The target is the tellurite resistance protein TerB from Bacteroidales, or possibly one domain of it. The site is mostly helical, with hydrophobic side chains lying among charged and polar ones. The binder is a nanobody, numbered sequentially along its chain rather than by an antibody convention.

Target sequence: MIKQDFLLVQIEELAKKLAKLLKKKETPGSNTDTLADDCYKDIHLSLQEVQNATAEELTEKVPDWELLELLVKLMLADDRINTDRQQIEKAQQLLYFVQERDRTYSFDRIALAESIRSLLTE

Starting nanobody: QVQLVESGGGLVQAGGSLRLSCAASGRTSSIIAMGWFRQAPGKERDIVAAITMRSGRTYYADSVKGRFTISRDNAKNTVYLQMNSLKPEDTAVYYCNAVDPLSALGPGKGSWGQGTQVTVSS

Predicted complex (target, then binder):
Amino acid sequence: MIKQDFLLVQIEELAKKLAKLLKKKETPGSNTDTLADDCYKDIHLSLQEVQNATAEELTEKVPDWELLELLVKLMLADDRINTDRQQIEKAQQLLYFVQERDRTYSFDRIALAESIRSLLTE
Amino acid sequence: QVQLVESGGGLVQAGGSLRLSCAASGRTSSIIAMGWFRQAPGKERDIVAAITMRSGRTYYADSVKGRFTISRDNAKNTVYLQMNSLKPEDTAVYYCNAVDPLSALGPGKGSWGQGTQVTVSS
Repeated sequence: MIKQDFLLVQIEELAKKLAKLLKKKETPGSNTDTLADDCYKDIHLSLQEVQNATAEELTEKVPDWELLELLVKLMLADDRINTDRQQIEKAQQLLYFVQERDRTYSFDRIALAESIRSLLTE
Repeated sequence: QVQLVESGGGLVQAGGSLRLSCAASGRTSSIIAMGWFRQAPGKERDIVAAITMRSGRTYYADSVKGRFTISRDNAKNTVYLQMNSLKPEDTAVYYCNAVDPLSALGPGKGSWGQGTQVTVSS
């Protein structure tokens, strides 16, 4: 195994919470703020910390690239963040850090990058 | 919301070529990336190639690089997979997939077609 058992459990549980959040967003008018806050708590962050930190500071707080990728997805799913261009640009910077640590060239990574580009060109 | 219909599969001799098509209908303006996956008997469904709809960036699995080419025709909402130098190990059901900005974030990865059979005889 490349990662510790505790870290693997943390990654899996956060991914499950993010999936639940995304499912709830499919319902128009739903509020996902509480689910997003719970996700940030799992990686020892608050919404305010995510919003105020630089990309570099976030990579220091979340050094594991799998958790960092989940943070990127969470930021893009969180309407309190994904409507602010500076925050979307920060998510893009975080994705660059993920790509430096995991050079797997995959559909998931392409789709995530394109989702960010879609938000920035509106 | 998006329907995907694959076509172009069939039986071909090793070294031959096939061109697969995937026509998208419905809410196609939200699609940010489309891809081809394949599933051989007893195997998991694996990514083959993908393309971003706006920028035209492409991805290819190592096993098909240099032999397969993905392309798109935005006027027809259609994606193509040109498969050259086919080998028996390319035998599989080929599935088209499309993602939008939200579905690109989650494990369910958007919309899928019904599949088209490709069989390569030696």

All structures and binding changes here are computed predictions, not experimental observations. Each round mutates the parent sequence, meaning the best design so far, and is compared with it.

## Round 1: position 105

Mutating the binder's leucine 105 to phenylalanine makes the modelled interaction much weaker. Leu105, in the CDR3 loop, nestles among the target's Leu22, Lys73, Leu76 and Ala77. The variant has no reliable bound position, suggesting that a rigid ring fits this pocket less well than a branched aliphatic chain.

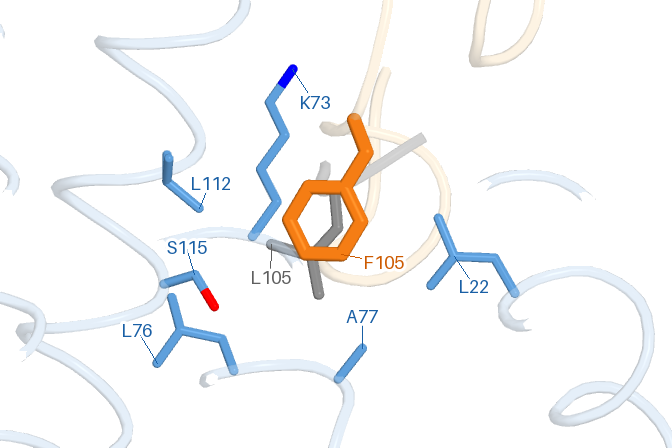
Leucine 105 to phenylalanine near Leu22, Lys73, Leu76 and Ala77, with the old side chain gray, the new one orange and target residues blue. The close-ups each come from a single predicted structure, whose polar contacts are dashed; some don't hold up in repeat predictions, and the text doesn't count them.

## Round 2: positions 34 and 105

Methionine 34 to glutamine, together with leucine 105 to phenylalanine, again leaves the modelled interaction far weaker. Met34, in CDR1, has no lasting contact with the target, and the variant cannot be placed with confidence. Phe105 alone does similar damage, so we learn little about the glutamine.

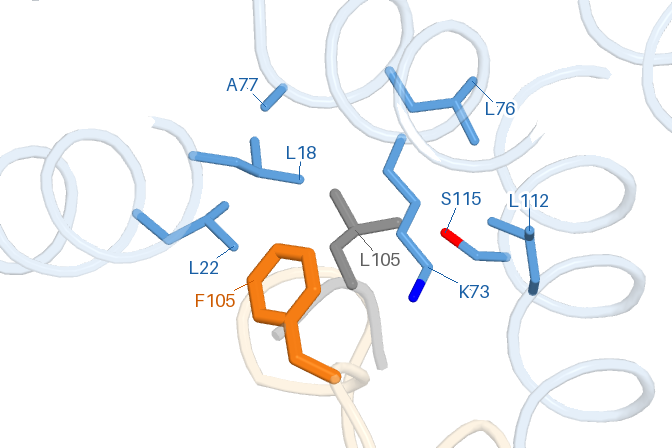
Leucine 105 to phenylalanine, overlaid on the parent's pose near the target's Leu22, Leu76 and Ala77.

## Round 3: position 109

With lysine 109 changed to glutamate, the modelled interaction stays about the same. This CDR3 lysine forms a salt bridge with the target's Asp108 but also lies near the positive Lys73, whereas glutamate engages neither steadily. Attraction and repulsion may have roughly cancelled. The parent sequence is unchanged.

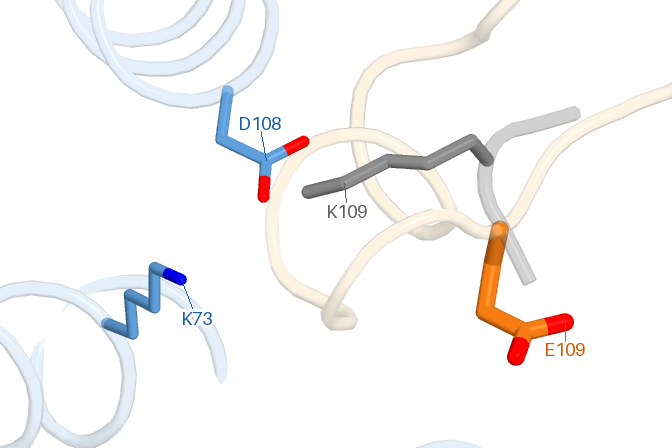
Lysine 109 to glutamate beside the target's Lys73 and Asp108.

## Round 4: positions 54 and 55

The modelled interaction weakens sharply when arginine 54 goes to glycine and serine 55 to tyrosine. In the parent, these CDR2 residues hydrogen-bond to the target's Thr121 and Glu114, respectively. The variant's placement is uncertain. Disturbing both bonds could be the cause, but the two mutations cannot be separated.

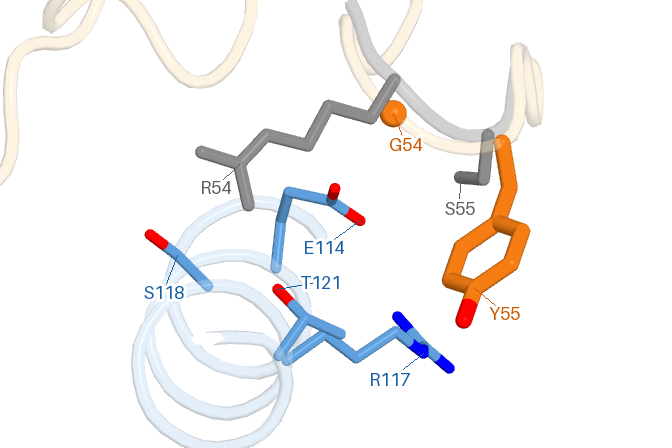
Arginine 54 to glycine and serine 55 to tyrosine, overlaid on the parent's pose near the target's Glu114 and Thr121.

## Round 5: positions 52 and 105

Threonine 52 to arginine and leucine 105 to tryptophan together give a much weaker modelled interaction. Thr52, in CDR2, rests against the target's Glu114, while Leu105 occupies its pocket. No dependable complex emerges. Both replacements are far larger and may crowd the interface, even though arginine complements glutamate in charge.

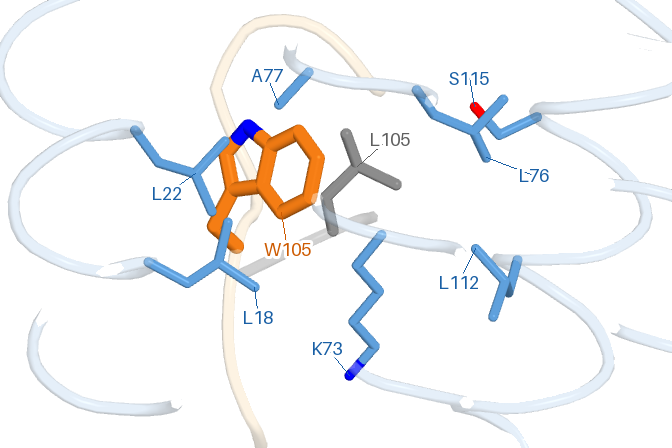
Leucine 105 to tryptophan, overlaid on the parent's pose near the target's Leu22, Lys73 and Leu76.

## Round 6: positions 33 and 105

When alanine 33 and leucine 105 both become tryptophan, the modelled interaction gets far weaker. Ala33, in CDR1, touches the target's Phe107, so this pair puts the largest side chain into two separate hydrophobic patches. The binder has no convincing placement, and either ring could be too bulky.

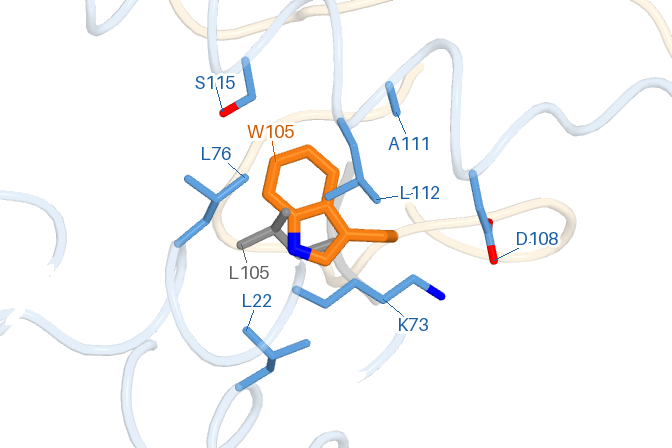
Leucine 105 to tryptophan among the target's Leu22, Leu76, Ala111 and Leu112.

## Round 7: positions 52 and 57

Pairing threonine 52 to arginine with arginine 57 to glutamine greatly weakens the modelled interaction. Arg57, also in CDR2, only grazes the target's Tyr105, whereas Thr52 lies against Glu114. Again the bound position is unresolved. Arg52 appears here and in round 5, which makes it a suspect, though neither round isolates it.

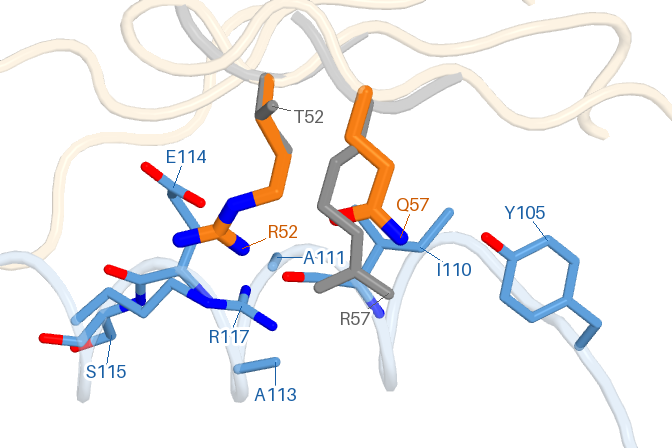
Threonine 52 to arginine and arginine 57 to glutamine, overlaid on the parent's pose near the target's Tyr105, Ile110 and Glu114.

## Round 8: position 106

Changing glycine 106 to leucine makes the modelled interaction stronger. This CDR3 glycine only brushes the target's Leu22, while leucine lies against both Leu22 and Ala19, probably burying hydrophobic surface that glycine leaves open. The neighbouring Leu105 gains a backbone hydrogen bond to the target's Lys73, although the binder's Lys109 loses its salt bridge. Leu106 joins the parent sequence.

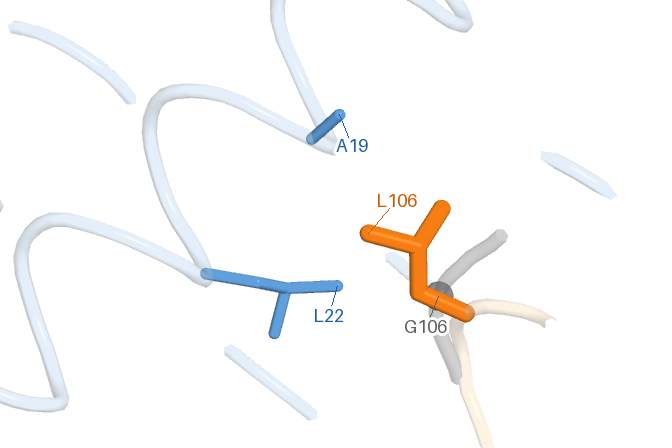
Glycine 106 to leucine beside the target's Ala19 and Leu22.

## Round 9: positions 57 and 106

After arginine 57 to threonine and leucine 106 to arginine, the modelled interaction is weaker. Thr57 gives up the arginine's contact with the target's Ile110. Arg106 keeps Leu22, reaches Lys23 and forms a salt bridge with Glu26, but leaves Ala19, and Leu105 loses its backbone bond. The new charge pair apparently does not repay these losses, whichever mutation matters more.

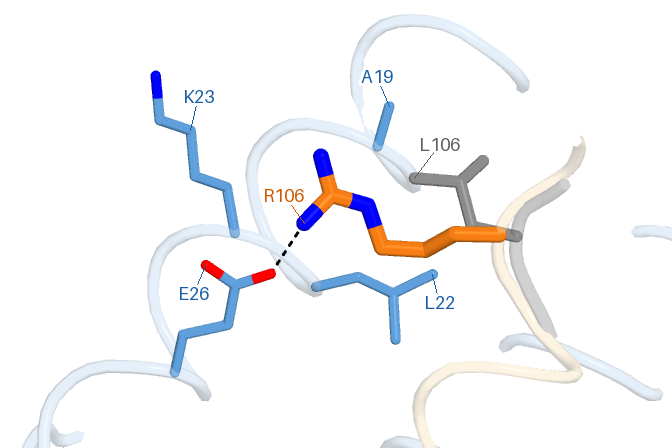
Leucine 106 to arginine near the target's Ala19, Leu22, Lys23 and Glu26.

## Round 10: position 50

Alanine 50 to leucine yields a far weaker modelled interaction. This CDR2 alanine sits against the target's Phe107, and leucine reaches Ile110 as well. However, three other binder residues lose their partners: Ala33 leaves Phe107, Ser55 leaves Glu114 and Arg57 leaves Ile110. The extra bulk probably wedges the surfaces apart.

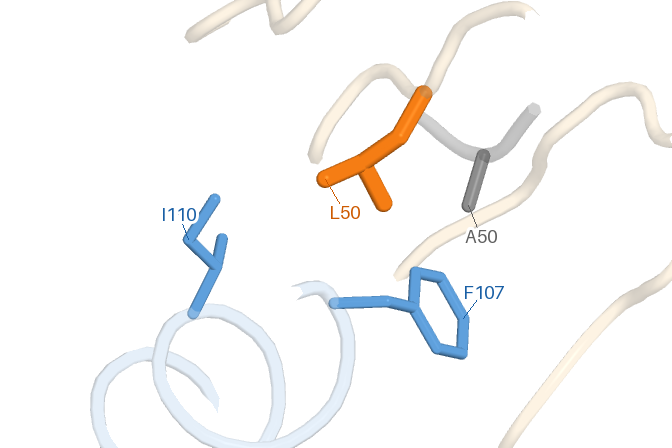
Alanine 50 to leucine against the target's Phe107 and Ile110.

## Round 11: position 102

The modelled interaction becomes much weaker on mutating leucine 102 to phenylalanine. In CDR3, Leu102 leans on the target's Lys25. The ring keeps that contact and adds Leu22, while the binder's Arg54 loses packing against Thr121. These modest shifts do not explain so large a drop.

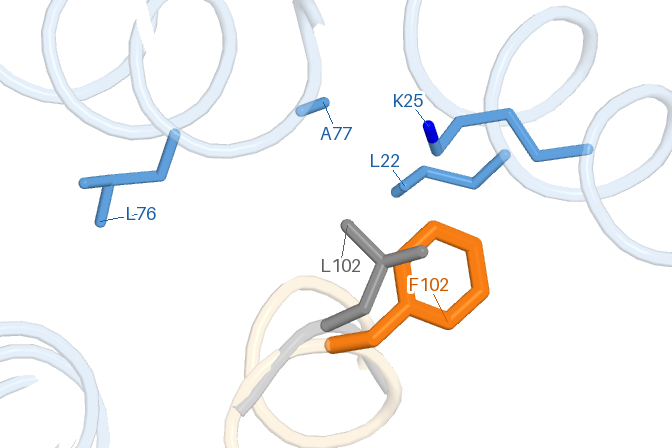
Leucine 102 to phenylalanine near the target's Leu22 and Lys25.

## Round 12: positions 33 and 109

Combining alanine 33 to leucine with lysine 109 to glycine strengthens the modelled interaction. Where alanine touches only the target's Phe107, leucine also covers Ile110 and Ala111. Position 109 has no steady contact before or after, and Ser55 loses its bond to Glu114. Fuller hydrophobic packing is a plausible reason, but glycine could also help by altering the loop. Both mutations enter the parent sequence.

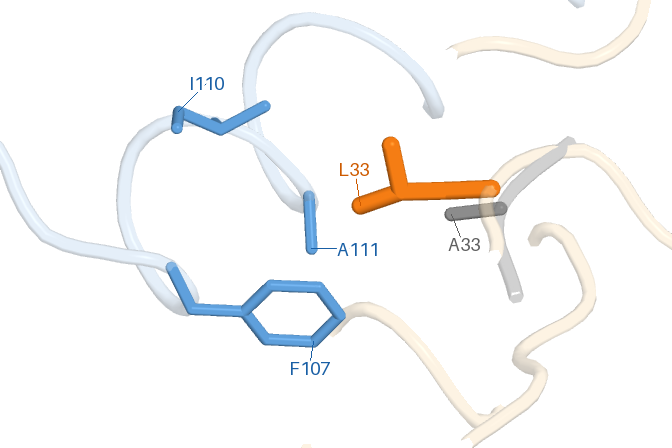
Alanine 33 to leucine against the target's Phe107, Ile110 and Ala111.

## Round 13: position 101

With proline 101 mutated to arginine, the modelled interaction gets stronger. This CDR3 proline offers a backbone hydrogen bond to the target's Ser115. Arginine retains it, lies along Ser115 and Leu119, and adds a hydrogen bond to the backbone of Leu76. A long stem for packing and a polar tip for bonding seem to suit this spot. Arg101 is carried forward.

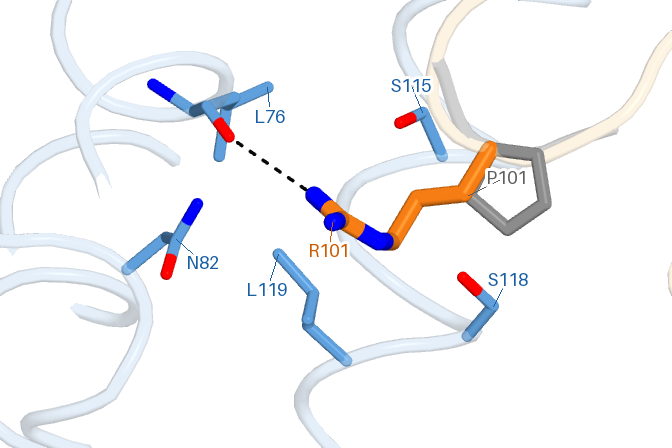
Proline 101 to arginine near the target's Leu76, Ser115 and Leu119.

## Round 14: position 33

Leucine 33 to arginine leaves the modelled interaction far weaker. Arginine still meets the target's Phe107 and Ala111 but loses Ile110, and the binder's Leu105 loses its backbone bond to Lys73. The likely cost is burying a charge in a hydrophobic patch, with no salt bridge to compensate.

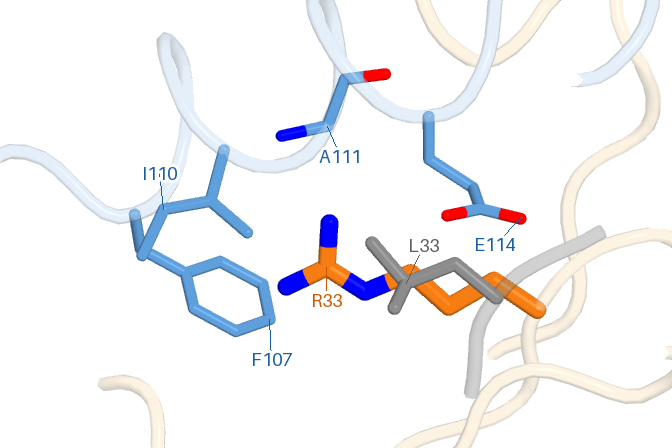
Leucine 33 to arginine near the target's Phe107, Ile110, Ala111 and Glu114.

## Round 15: positions 50 and 105

Together, alanine 50 to leucine and leucine 105 to tyrosine make the modelled interaction much weaker. Leu50 again adds the target's Ile110 to its Phe107 contact. Tyr105 extends to Leu112 and hydrogen-bonds to Ser115, but loses the backbone bond to Lys73, while the binder's Arg101 loses its own to Ser115. Round 10 suggests that Leu50 accounts for at least part of the drop.

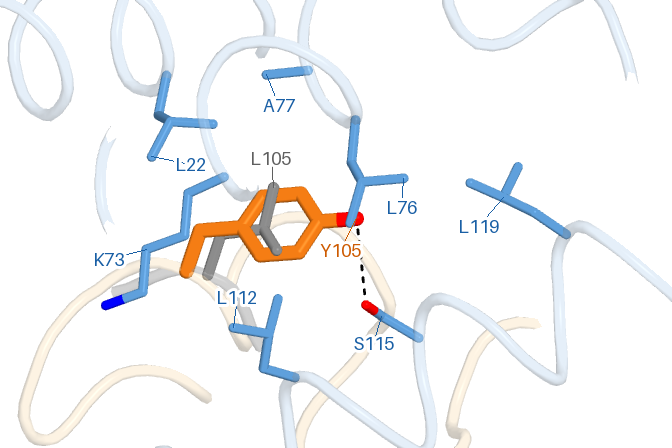
Leucine 105 to tyrosine among the target's Leu22, Lys73, Leu112 and Ser115.

## Round 16: position 105

On its own, leucine 105 to tyrosine gives a weaker modelled interaction. Tyrosine keeps leucine's contacts, including the bond to the target's Lys73, and adds Leu112 and a hydrogen bond to Ser115. Yet the binder's Arg101 again loses its backbone bond to Ser115. As with phenylalanine, the ring probably fits awkwardly, here gaining contacts at a neighbour's expense.

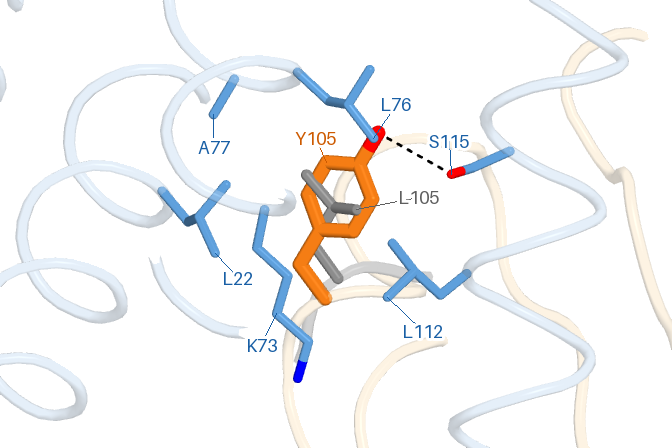
Leucine 105 to tyrosine near the target's Leu76, Ala77, Leu112 and Ser115.

## Round 17: position 107

The modelled interaction weakens when the binder's proline 107 becomes tyrosine. This CDR3 proline sits against the target's Asp108, which tyrosine scarcely reaches. Leu105 also loses packing against Lys73. Proline restricts the backbone, so it may help hold the adjacent leucines in place.

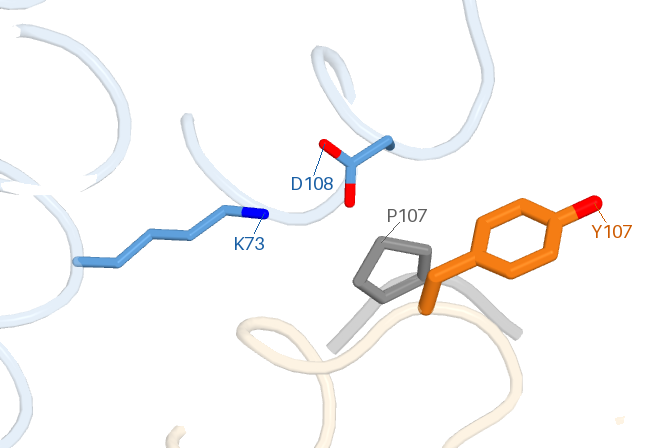
Proline 107 to tyrosine near the target's Lys73 and Asp108.

## Round 18: position 101

Replacing arginine 101 with phenylalanine makes the modelled interaction far weaker. The ring touches the target's Leu76, Ser115 and Leu119, and the backbone bond to Ser115 survives. But phenylalanine cannot hydrogen-bond to the Leu76 backbone, which suggests that arginine's polar tip matters and packing alone is not enough.

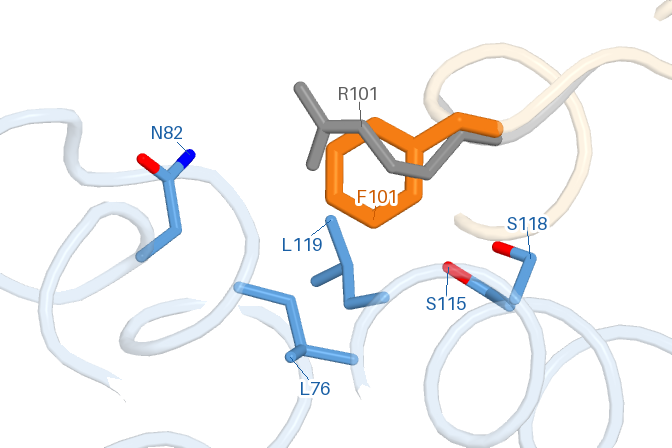
Arginine 101 to phenylalanine near the target's Leu76, Ser115 and Leu119.

## What the predictions favor

The best design is the parent sequence from round 13, carrying Leu33, Arg101, Leu106 and Gly109. Its modelled interaction is much stronger than that of the starting nanobody, and its interface is predicted with confidence.

Final nanobody: QVQLVESGGGLVQAGGSLRLSCAASGRTSSIILMGWFRQAPGKERDIVAAITMRSGRTYYADSVKGRFTISRDNAKNTVYLQMNSLKPEDTAVYYCNAVDRLSALLPGGGSWGQGTQVTVSS

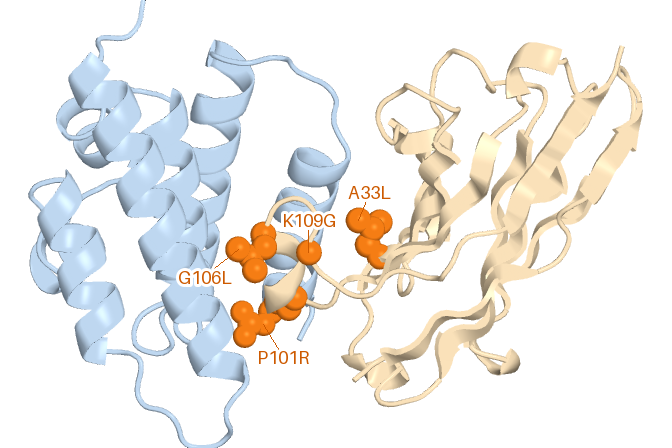
The final complex, with the target pale blue, the binder pale orange and the side chains that differ from the start as orange spheres.

The predictions favor a binder that covers two hydrophobic patches with closely fitting side chains. Around the target's Phe107, Ile110 and Ala111, that means leucine at binder position 33 and a small alanine at 50, alongside Tyr59 and the framework residues Phe37 and Ile47. Around the target's Ala19, Leu22, Leu76 and Ala77, it means leucines at 102, 105 and 106, followed by proline at 107.

Polar contacts complete the interface. Position 101 favors arginine, which can both lie along the target's Leu119 and bond to the Leu76 backbone. In CDR2, Thr52 and Arg57 meet the target's Glu114 and Arg54 bonds to Thr121, though none was tested alone. Position 109 appears not to need its positive charge.

The predictions argue against aromatic replacements at 101, 102, 105 and 107, added bulk at 50, and a buried charge at 33. On this target, a new contact is worth weighing against the neighbouring ones it displaces.